Engineer: What surface does this minibinder cover on small ribosomal subunit protein uS19?

The target sequence: MTDDFTYRGKTLEELQDMSHDELAELMDARARRKLERGLRENEEKLLEKLEDKDRVQTHLRGMIVLPEMVGKTIEIYNGQGFEEVDIEEDMIGHYFGEFAKTRKQVSHSAPGLGATRSSKHVPLK

The starting binder: PLSEEEKREELRRILRRYRSIAREAEEILEERKARGDPNAEAVYERAARSRLRRFMRAIRRVLQ

Predicted structure:
């Protein structure tokens, strides 16, 4: 078994044994504030569902990914439907909404911007 | 503190829950394979490791 993943010096197993108070001190300020304020009722219900299921649906785009969620599949609402997201170790500390894209205008659609590769044009629509 | 009978009852509950989730995981694996998901096996294996860790943690807490 390869245990290449660490989060600020902790393995996934170590992170999953930590209390939310301990995680708050390890994680960044955003995640710390969420955990210190305490999870809201619907966030606690999400965690309860995850104890009993490997796949759940949620609208909670503002929830953070916790170590206890790794290995679960979460279907996250994106404004029109649910997007299936398989939770991996490197997602810890990020918001759910980061992994379920909303239908938004592409940031660049014009040809020739600096995001093009090598010497060819970006194809036009 | 839990009595011995309460410990046995809680362990049975934990095992039943673990078996139920494992069955769901197999259904999800079949669904993903049926739709041609190239990640079906990887997702199944990741879920299984996470489920085993949670199961062992729950057992450890009761036996302490």
């Amino acid at each position: 078994m390869t245990d290449d993943f660490t989060y600020r010096g902790k393995t996934l197993e170590e992170l999953q044994d930590m209390s939310h108070d301990e995680l708050a001190e390890l994680m960044d300020a955003r995640a710390r504030r969420k955990l210190e304020r305490g999870l809201r009722e619907n966030e606690e219900k999400l965690l309860e569902k995850l104890e009993d299921k490997d796949r759940v649906q949620t609208h909670l785009r503002g929830m953070i990914v916790l170590p206890e969620m790794v290995g679960k599949t979460i279907e996250i609402y994106n404004g029109q439907g649910f997007e299936e997201v398989d939770i991996e170790e490197d997602m810890i500390g990020h918001y759910f909404g980061e992994f379920a894209k909303t239908r938004k205008q592409v940031s660049h659609s014009a040809p020739g911007l600096g995001a093009t590769r090598s010497s060819k044009h970006v194809p036009l629509k | 503190p839990l009595s011995e009978e309460e410990k046995r009852e809680e362990l049975r509950r934990i095992l039943r829950r673990y078996r139920s989730i494992a069955r769901e995981a197999e259904e999800i694996l079949e669904e993903r394979k049926a739709r041609g998901d190239p990640n079906a096996e990887a997702v199944y294996e990741r879920a299984a490791r996470s489920r085993l860790r949670r199961f062992m943690r729950a057992i450890r807490r009761v036996l302490q």

Analyst: Its two helices lie across a patch of strands, loops and helical segments rich in charged side chains. Every structure and binding effect here is computed rather than measured. Each mutant is compared with the reference, the best design so far.

Engineer: What does Glu31→Ile do in the binder's first helix?

Analyst: Predicted affinity falls sharply. Glu31 forms a salt bridge with target Arg55, and the mutant has no reliable bound arrangement. Isoleucine cannot pair with that charge, which probably explains the loss.

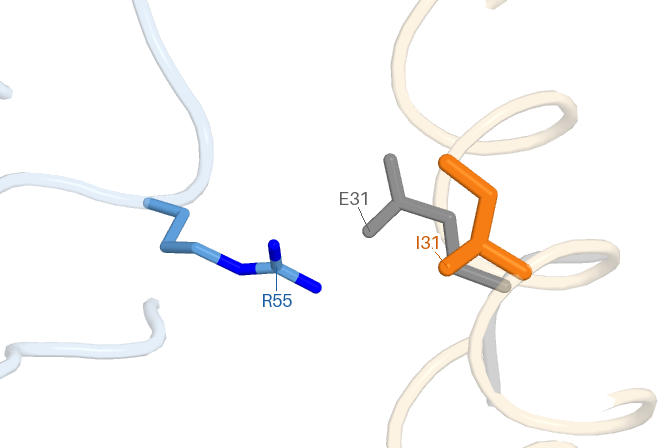
Glu31→Ile near target Arg55, overlaid on the reference pose, with the old side chain gray, the new one orange and the target blue. Here and below, any dashes link polar atoms that lie close in one sampled model; the text goes by what most predictions agree on, which may be fewer bonds.

Engineer: And Ala25→Lys, in the same helix?

Analyst: It ranks far lower. Ala25 only grazes target Asp54, and with lysine the binder's placement becomes uncertain. A nearby acid might seem to invite lysine, but there may be too little room.

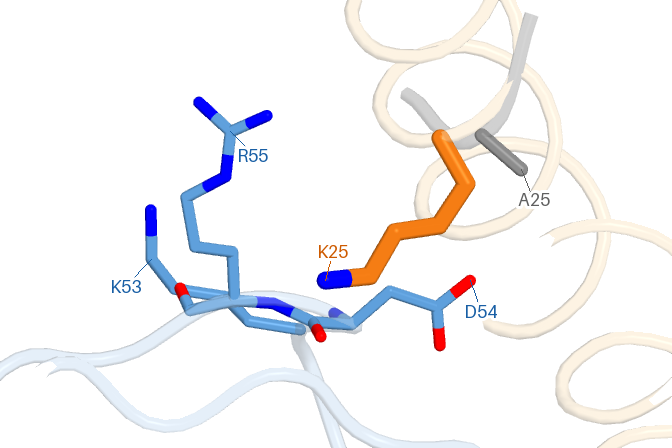
Ala25→Lys, overlaid on the reference pose, with target Lys53, Asp54 and Arg55.

Engineer: What about Ala47→Gln, in the second helix?

Analyst: The modelled interaction gets weaker. Ala47 lightly brushes target Asp54 and Gly71, while the mutant cannot be placed with confidence. A flexible amide may shed water here without finding compensating hydrogen bonds.

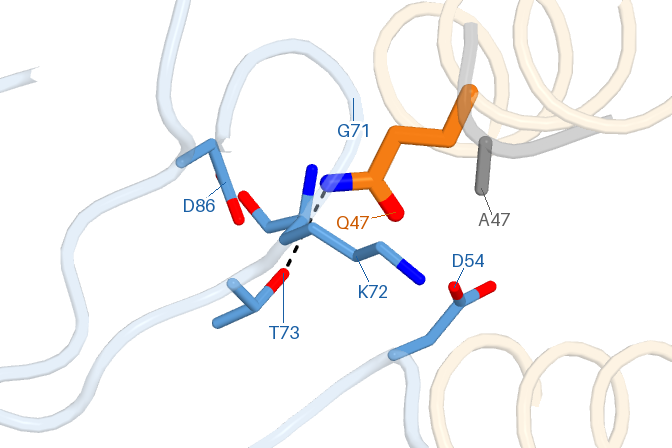
Ala47→Gln with target Asp54, Gly71, Lys72, Thr73 and Asp86.

Engineer: How does Val43→Phe fare, one turn earlier?

Analyst: That is a predicted loss. Val43 rests against target Asp86, and phenylalanine leaves the binding geometry unsettled. The ring may be too bulky for that spot.

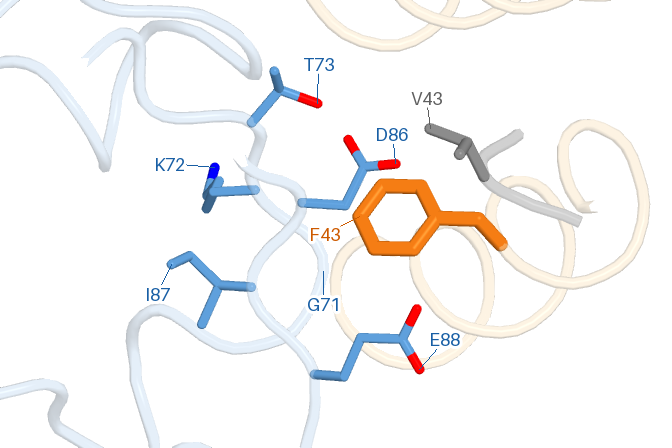
Val43→Phe with target Gly71 to Thr73 and Asp86 to Glu88.

Engineer: What happens with Asp37→Glu, in the binder's connecting loop?

Analyst: The predicted effect is strongly negative. Asp37 has no persistent target partner, yet the mutant lacks a dependable pose. The contacts don't explain this, though aspartate often helps shape turns between helices.

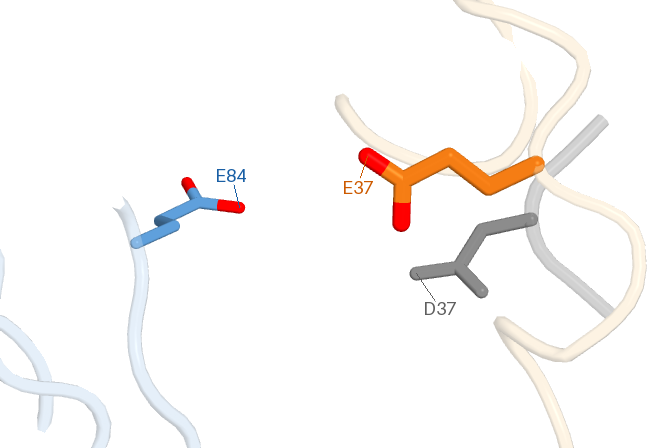
Asp37→Glu with target Glu84.

Engineer: Back in the first helix, what about Ala25→Gln?

Analyst: Predicted affinity falls steeply. Alanine's faint contact with target Asp54 gives way to an uncertain complex. Neutral glutamine and charged lysine both fare badly, which suggests that size is the problem.

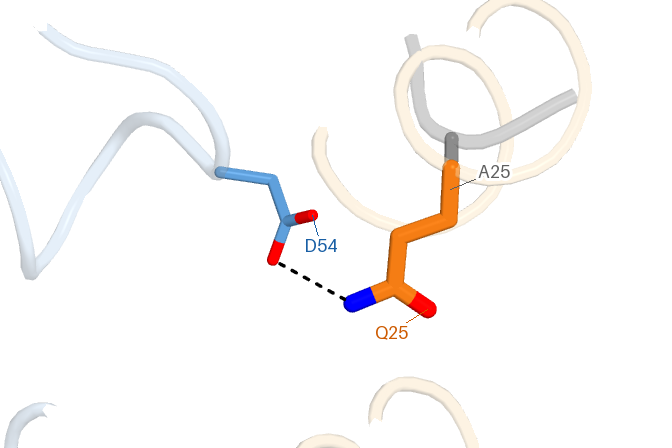
Ala25→Gln with target Asp54.

Engineer: And Ile21→Leu, a turn before it?

Analyst: The modelled interaction gets stronger, and this mutant becomes the reference. Ile21 lies against target Asp52, whereas leucine reaches Lys53 too. Binder Arg17 gains a salt bridge to target Glu51, and binder Glu24 settles against target Asp54 despite their like charges. Moving the side chain's branch outward apparently fits this edge better.

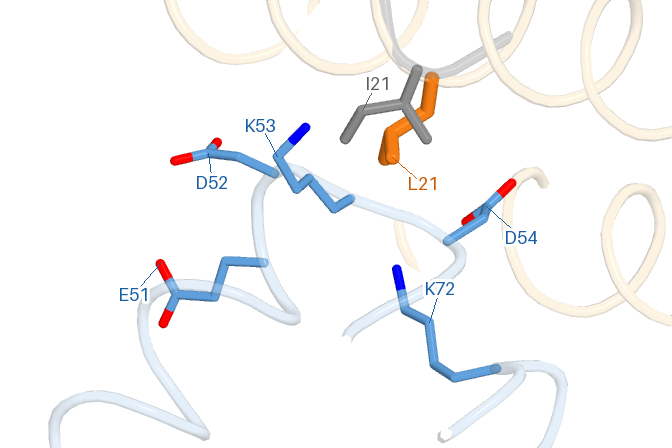
Ile21→Leu with target Glu51 to Asp54 and Lys72.

Engineer: What does Glu24→Lys do in that helix?

Analyst: It brings a large predicted loss. Glu24 lies along target Lys53 and Asp54 and hydrogen-bonds to the Asp54 backbone. With lysine, no trustworthy pose emerges. Lysine would relieve the repulsion from Asp54 but cannot accept a hydrogen bond, so that backbone contact may matter more.

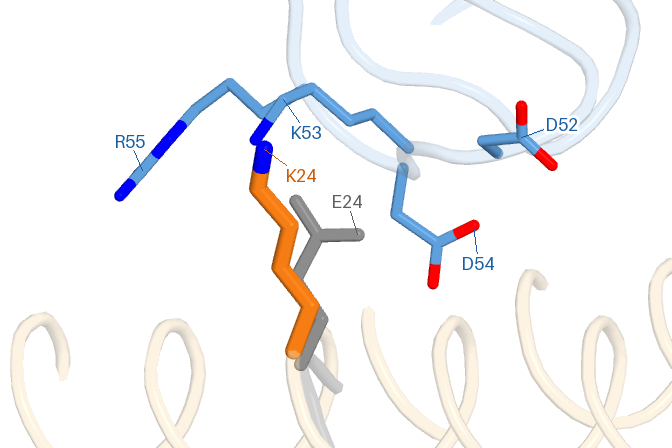
Glu24→Lys, overlaid on the reference pose, with target Asp52 to Arg55.

Engineer: How about Ala47→Tyr, in the second helix?

Analyst: It ranks higher and is carried forward with Leu21. Where alanine hardly reaches the target, tyrosine presses against its Asp54, Lys72 and Thr73 and hydrogen-bonds to Thr73. Binder Arg32 gives up its own bond to Thr73, and both it and binder Arg35 lose their closeness to the like-charged target Arg55. Given the glutamine result, the benefit probably comes from a broad, rigid ring rather than length alone.

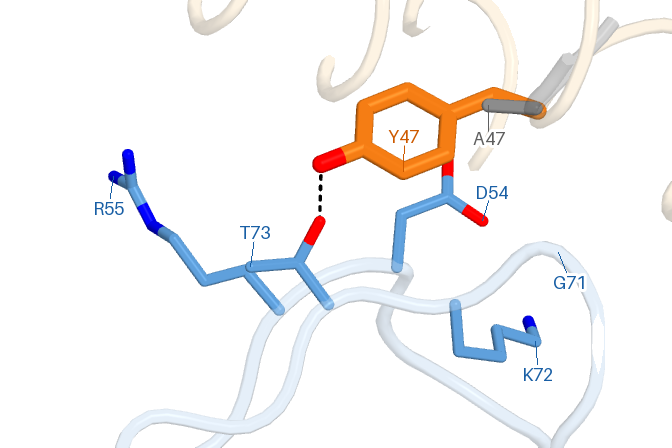
Ala47→Tyr with target Asp54, Arg55 and Gly71 to Thr73.

Engineer: And Pro1→Gly, at the binder's amino terminus?

Analyst: Predicted affinity is about the same, so the reference stays. Neither residue keeps a contact with the target.

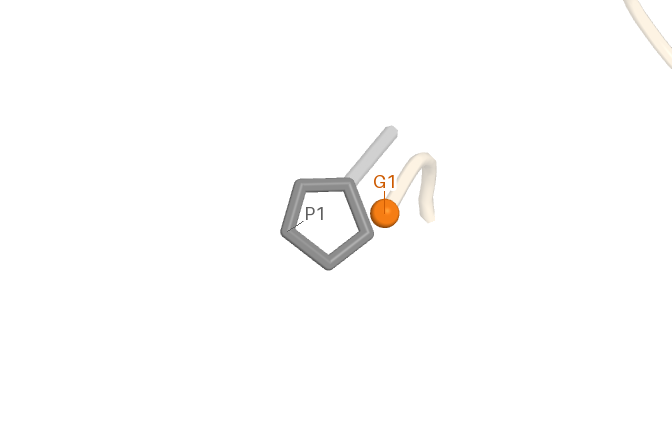
Pro1→Gly, with no target residue close enough to draw.

Engineer: What comes of Ser50→Ile, in the second helix?

Analyst: Predicted affinity rises, and Ile50 joins the reference. Serine only skims target Val70, Gly71 and Lys72, while isoleucine nestles against Leu12 and Gly71, plausibly burying nonpolar surface. Elsewhere, binder Leu21 reaches target Asp54, and binder Glu24 and Ala25 gain backbone-mediated hydrogen bonds to target Arg55 and Asp54, respectively. Binder Tyr47 loses its Asp54 contact and Thr73 hydrogen bond, so those seem dispensable.

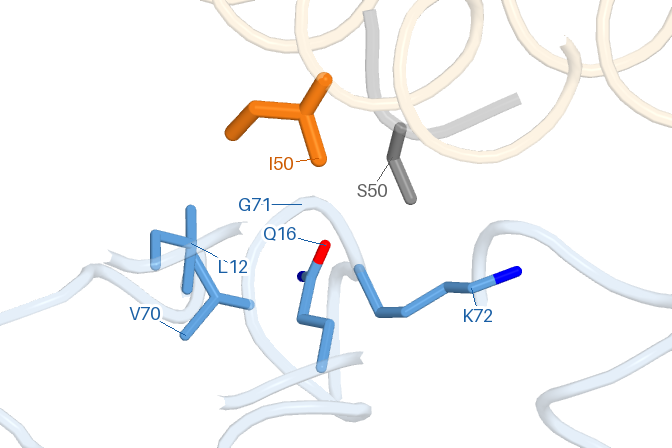
Ser50→Ile with target Leu12, Gln16 and Val70 to Lys72.

Engineer: How does Pro1→Gly behave on this reference?

Analyst: The predicted effect is again neutral. The terminus has no lasting target contact either way, and proline stays.

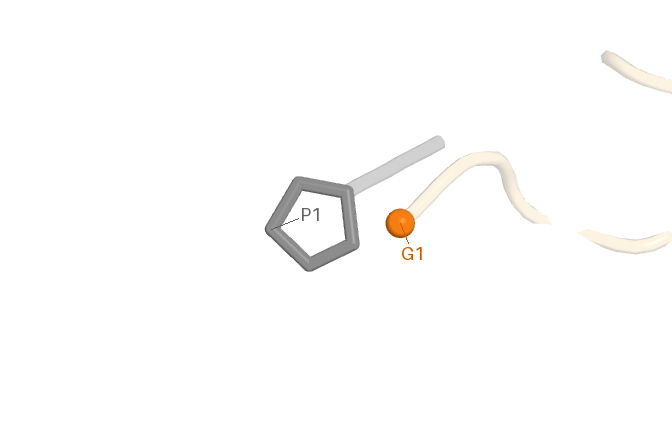
Pro1→Gly, with no target residue within drawing range.

Engineer: What about Met56→Glu, in the second helix?

Analyst: It ranks about level and is not kept. Neither side chain engages the target steadily, which may be why the added charge is tolerated. Target Asp54 gains a salt bridge from binder Arg51 and loses its hydrogen bond with binder Ala25.

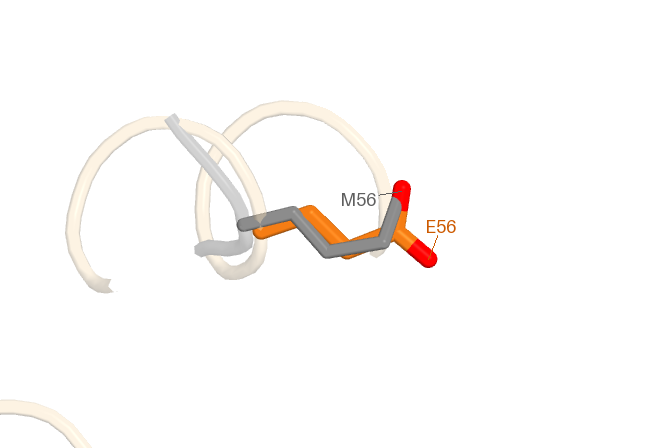
Met56→Glu, with no target residue near enough to show.

Engineer: And Glu24→Asp, in the first helix?

Analyst: The modelled interaction gets much weaker. Aspartate keeps the contacts with target Lys53 and Asp54 but loses the hydrogen bond to the Arg55 backbone. Binder Ala25 also loses its bond to target Asp54, and binder Tyr47 leaves target Lys72. New contacts, including binder Ser20 to the target's Asp52 backbone, apparently don't compensate. Together with the lysine result, this suggests the site needs a carboxylate with glutamate's reach.

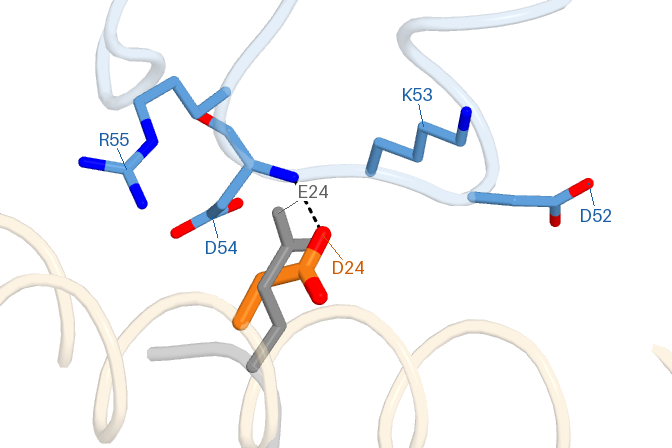
Glu24→Asp with target Asp52 to Arg55.

Engineer: What does Arg53→His do in the second helix?

Analyst: This substitution ranks far lower. Arg53 has no stable target contact, whereas histidine touches target Glu13 and hydrogen-bonds to it. Binder Arg57 shifts its packing from target Glu13 to Gln16, and binder Ala25 loses its bond to target Asp54. Histidine may displace a useful neighbour, but the contacts don't account for so large a loss.

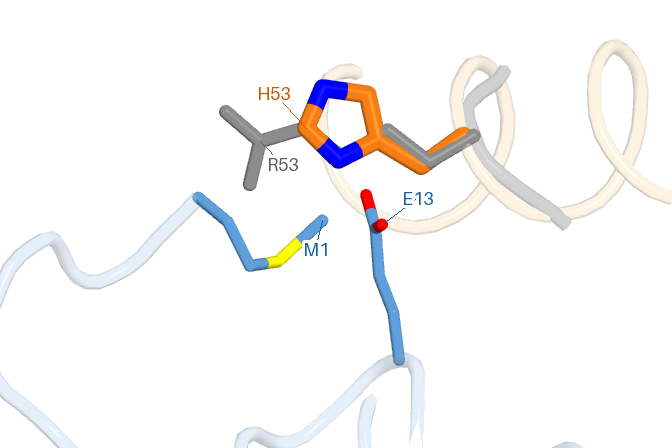
Arg53→His with target Met1 and Glu13.

Engineer: How does Arg32→Thr fare, in the first helix?

Analyst: The predicted loss is large. Arg32 forms salt bridges with target Glu84 and Asp86, despite lying near target Arg55, and with threonine the bound position is unclear. A short, neutral side chain cannot bridge those acids, which is the likely cause.

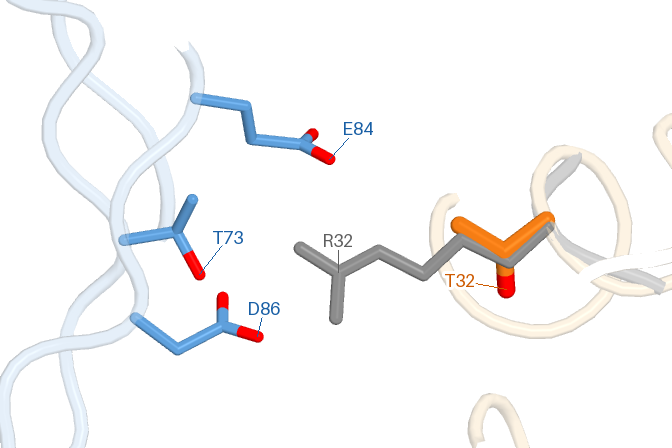
Arg32→Thr, overlaid on the reference pose, with target Thr73, Glu84 and Asp86.

Engineer: And Arg54→Val, in the second helix?

Analyst: Predicted affinity falls a long way. Arg54 hydrogen-bonds to the backbone of target Glu68, and the valine mutant has no convincing placement. Valine's side chain cannot donate that bond, which seems to outweigh any relief from the nearby charge of target Lys72.

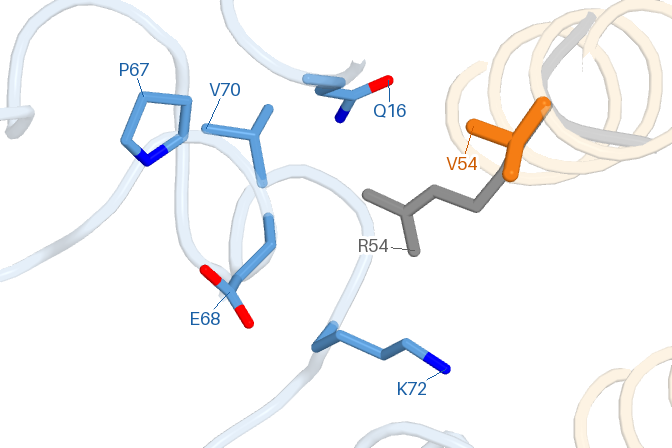
Arg54→Val, overlaid on the reference pose, with target Gln16, Pro67, Glu68, Val70 and Lys72.

Engineer: Which design ranks highest overall?

Analyst: The one combining Ile21→Leu, Ala47→Tyr and Ser50→Ile. It ranks far above the start, and its interface is predicted with confidence.

Its sequence: PLSEEEKREELRRILRRYRSLAREAEEILEERKARGDPNAEAVYERYARIRLRRFMRAIRRVLQ

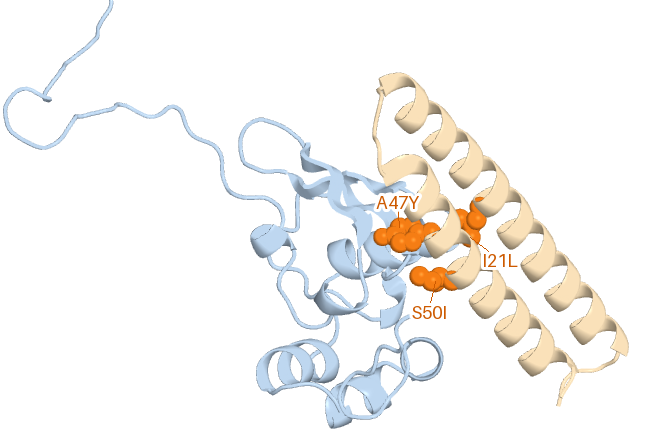
The whole final complex, with the target pale blue, the binder pale orange and the side chains that differ from the start as orange spheres.

Engineer: So what does this target want from a binder?

Analyst: The predictions favor close packing at three binder positions. Leucine at 21 covers target Asp52 to Asp54, and isoleucine at 50 meets target Leu12 and Gly71. Tyrosine at 47 ends up against target Gly71, Lys72 and Asp86, with a hydrogen bond to the Ile87 backbone.

Around these, they favor long, charged binder side chains: Glu24 for the backbone of target Asp54 and Arg55, Glu31 for target Arg55, Arg32 for target Glu84 and Asp86, and Arg54 for the backbone of target Glu68.

They disfavor shortening those side chains, reversing the charge at binder position 24, and adding bulk at 25 or 43. Binder Asp37 and Arg53 also appear worth keeping, although neither has a steady partner on the target.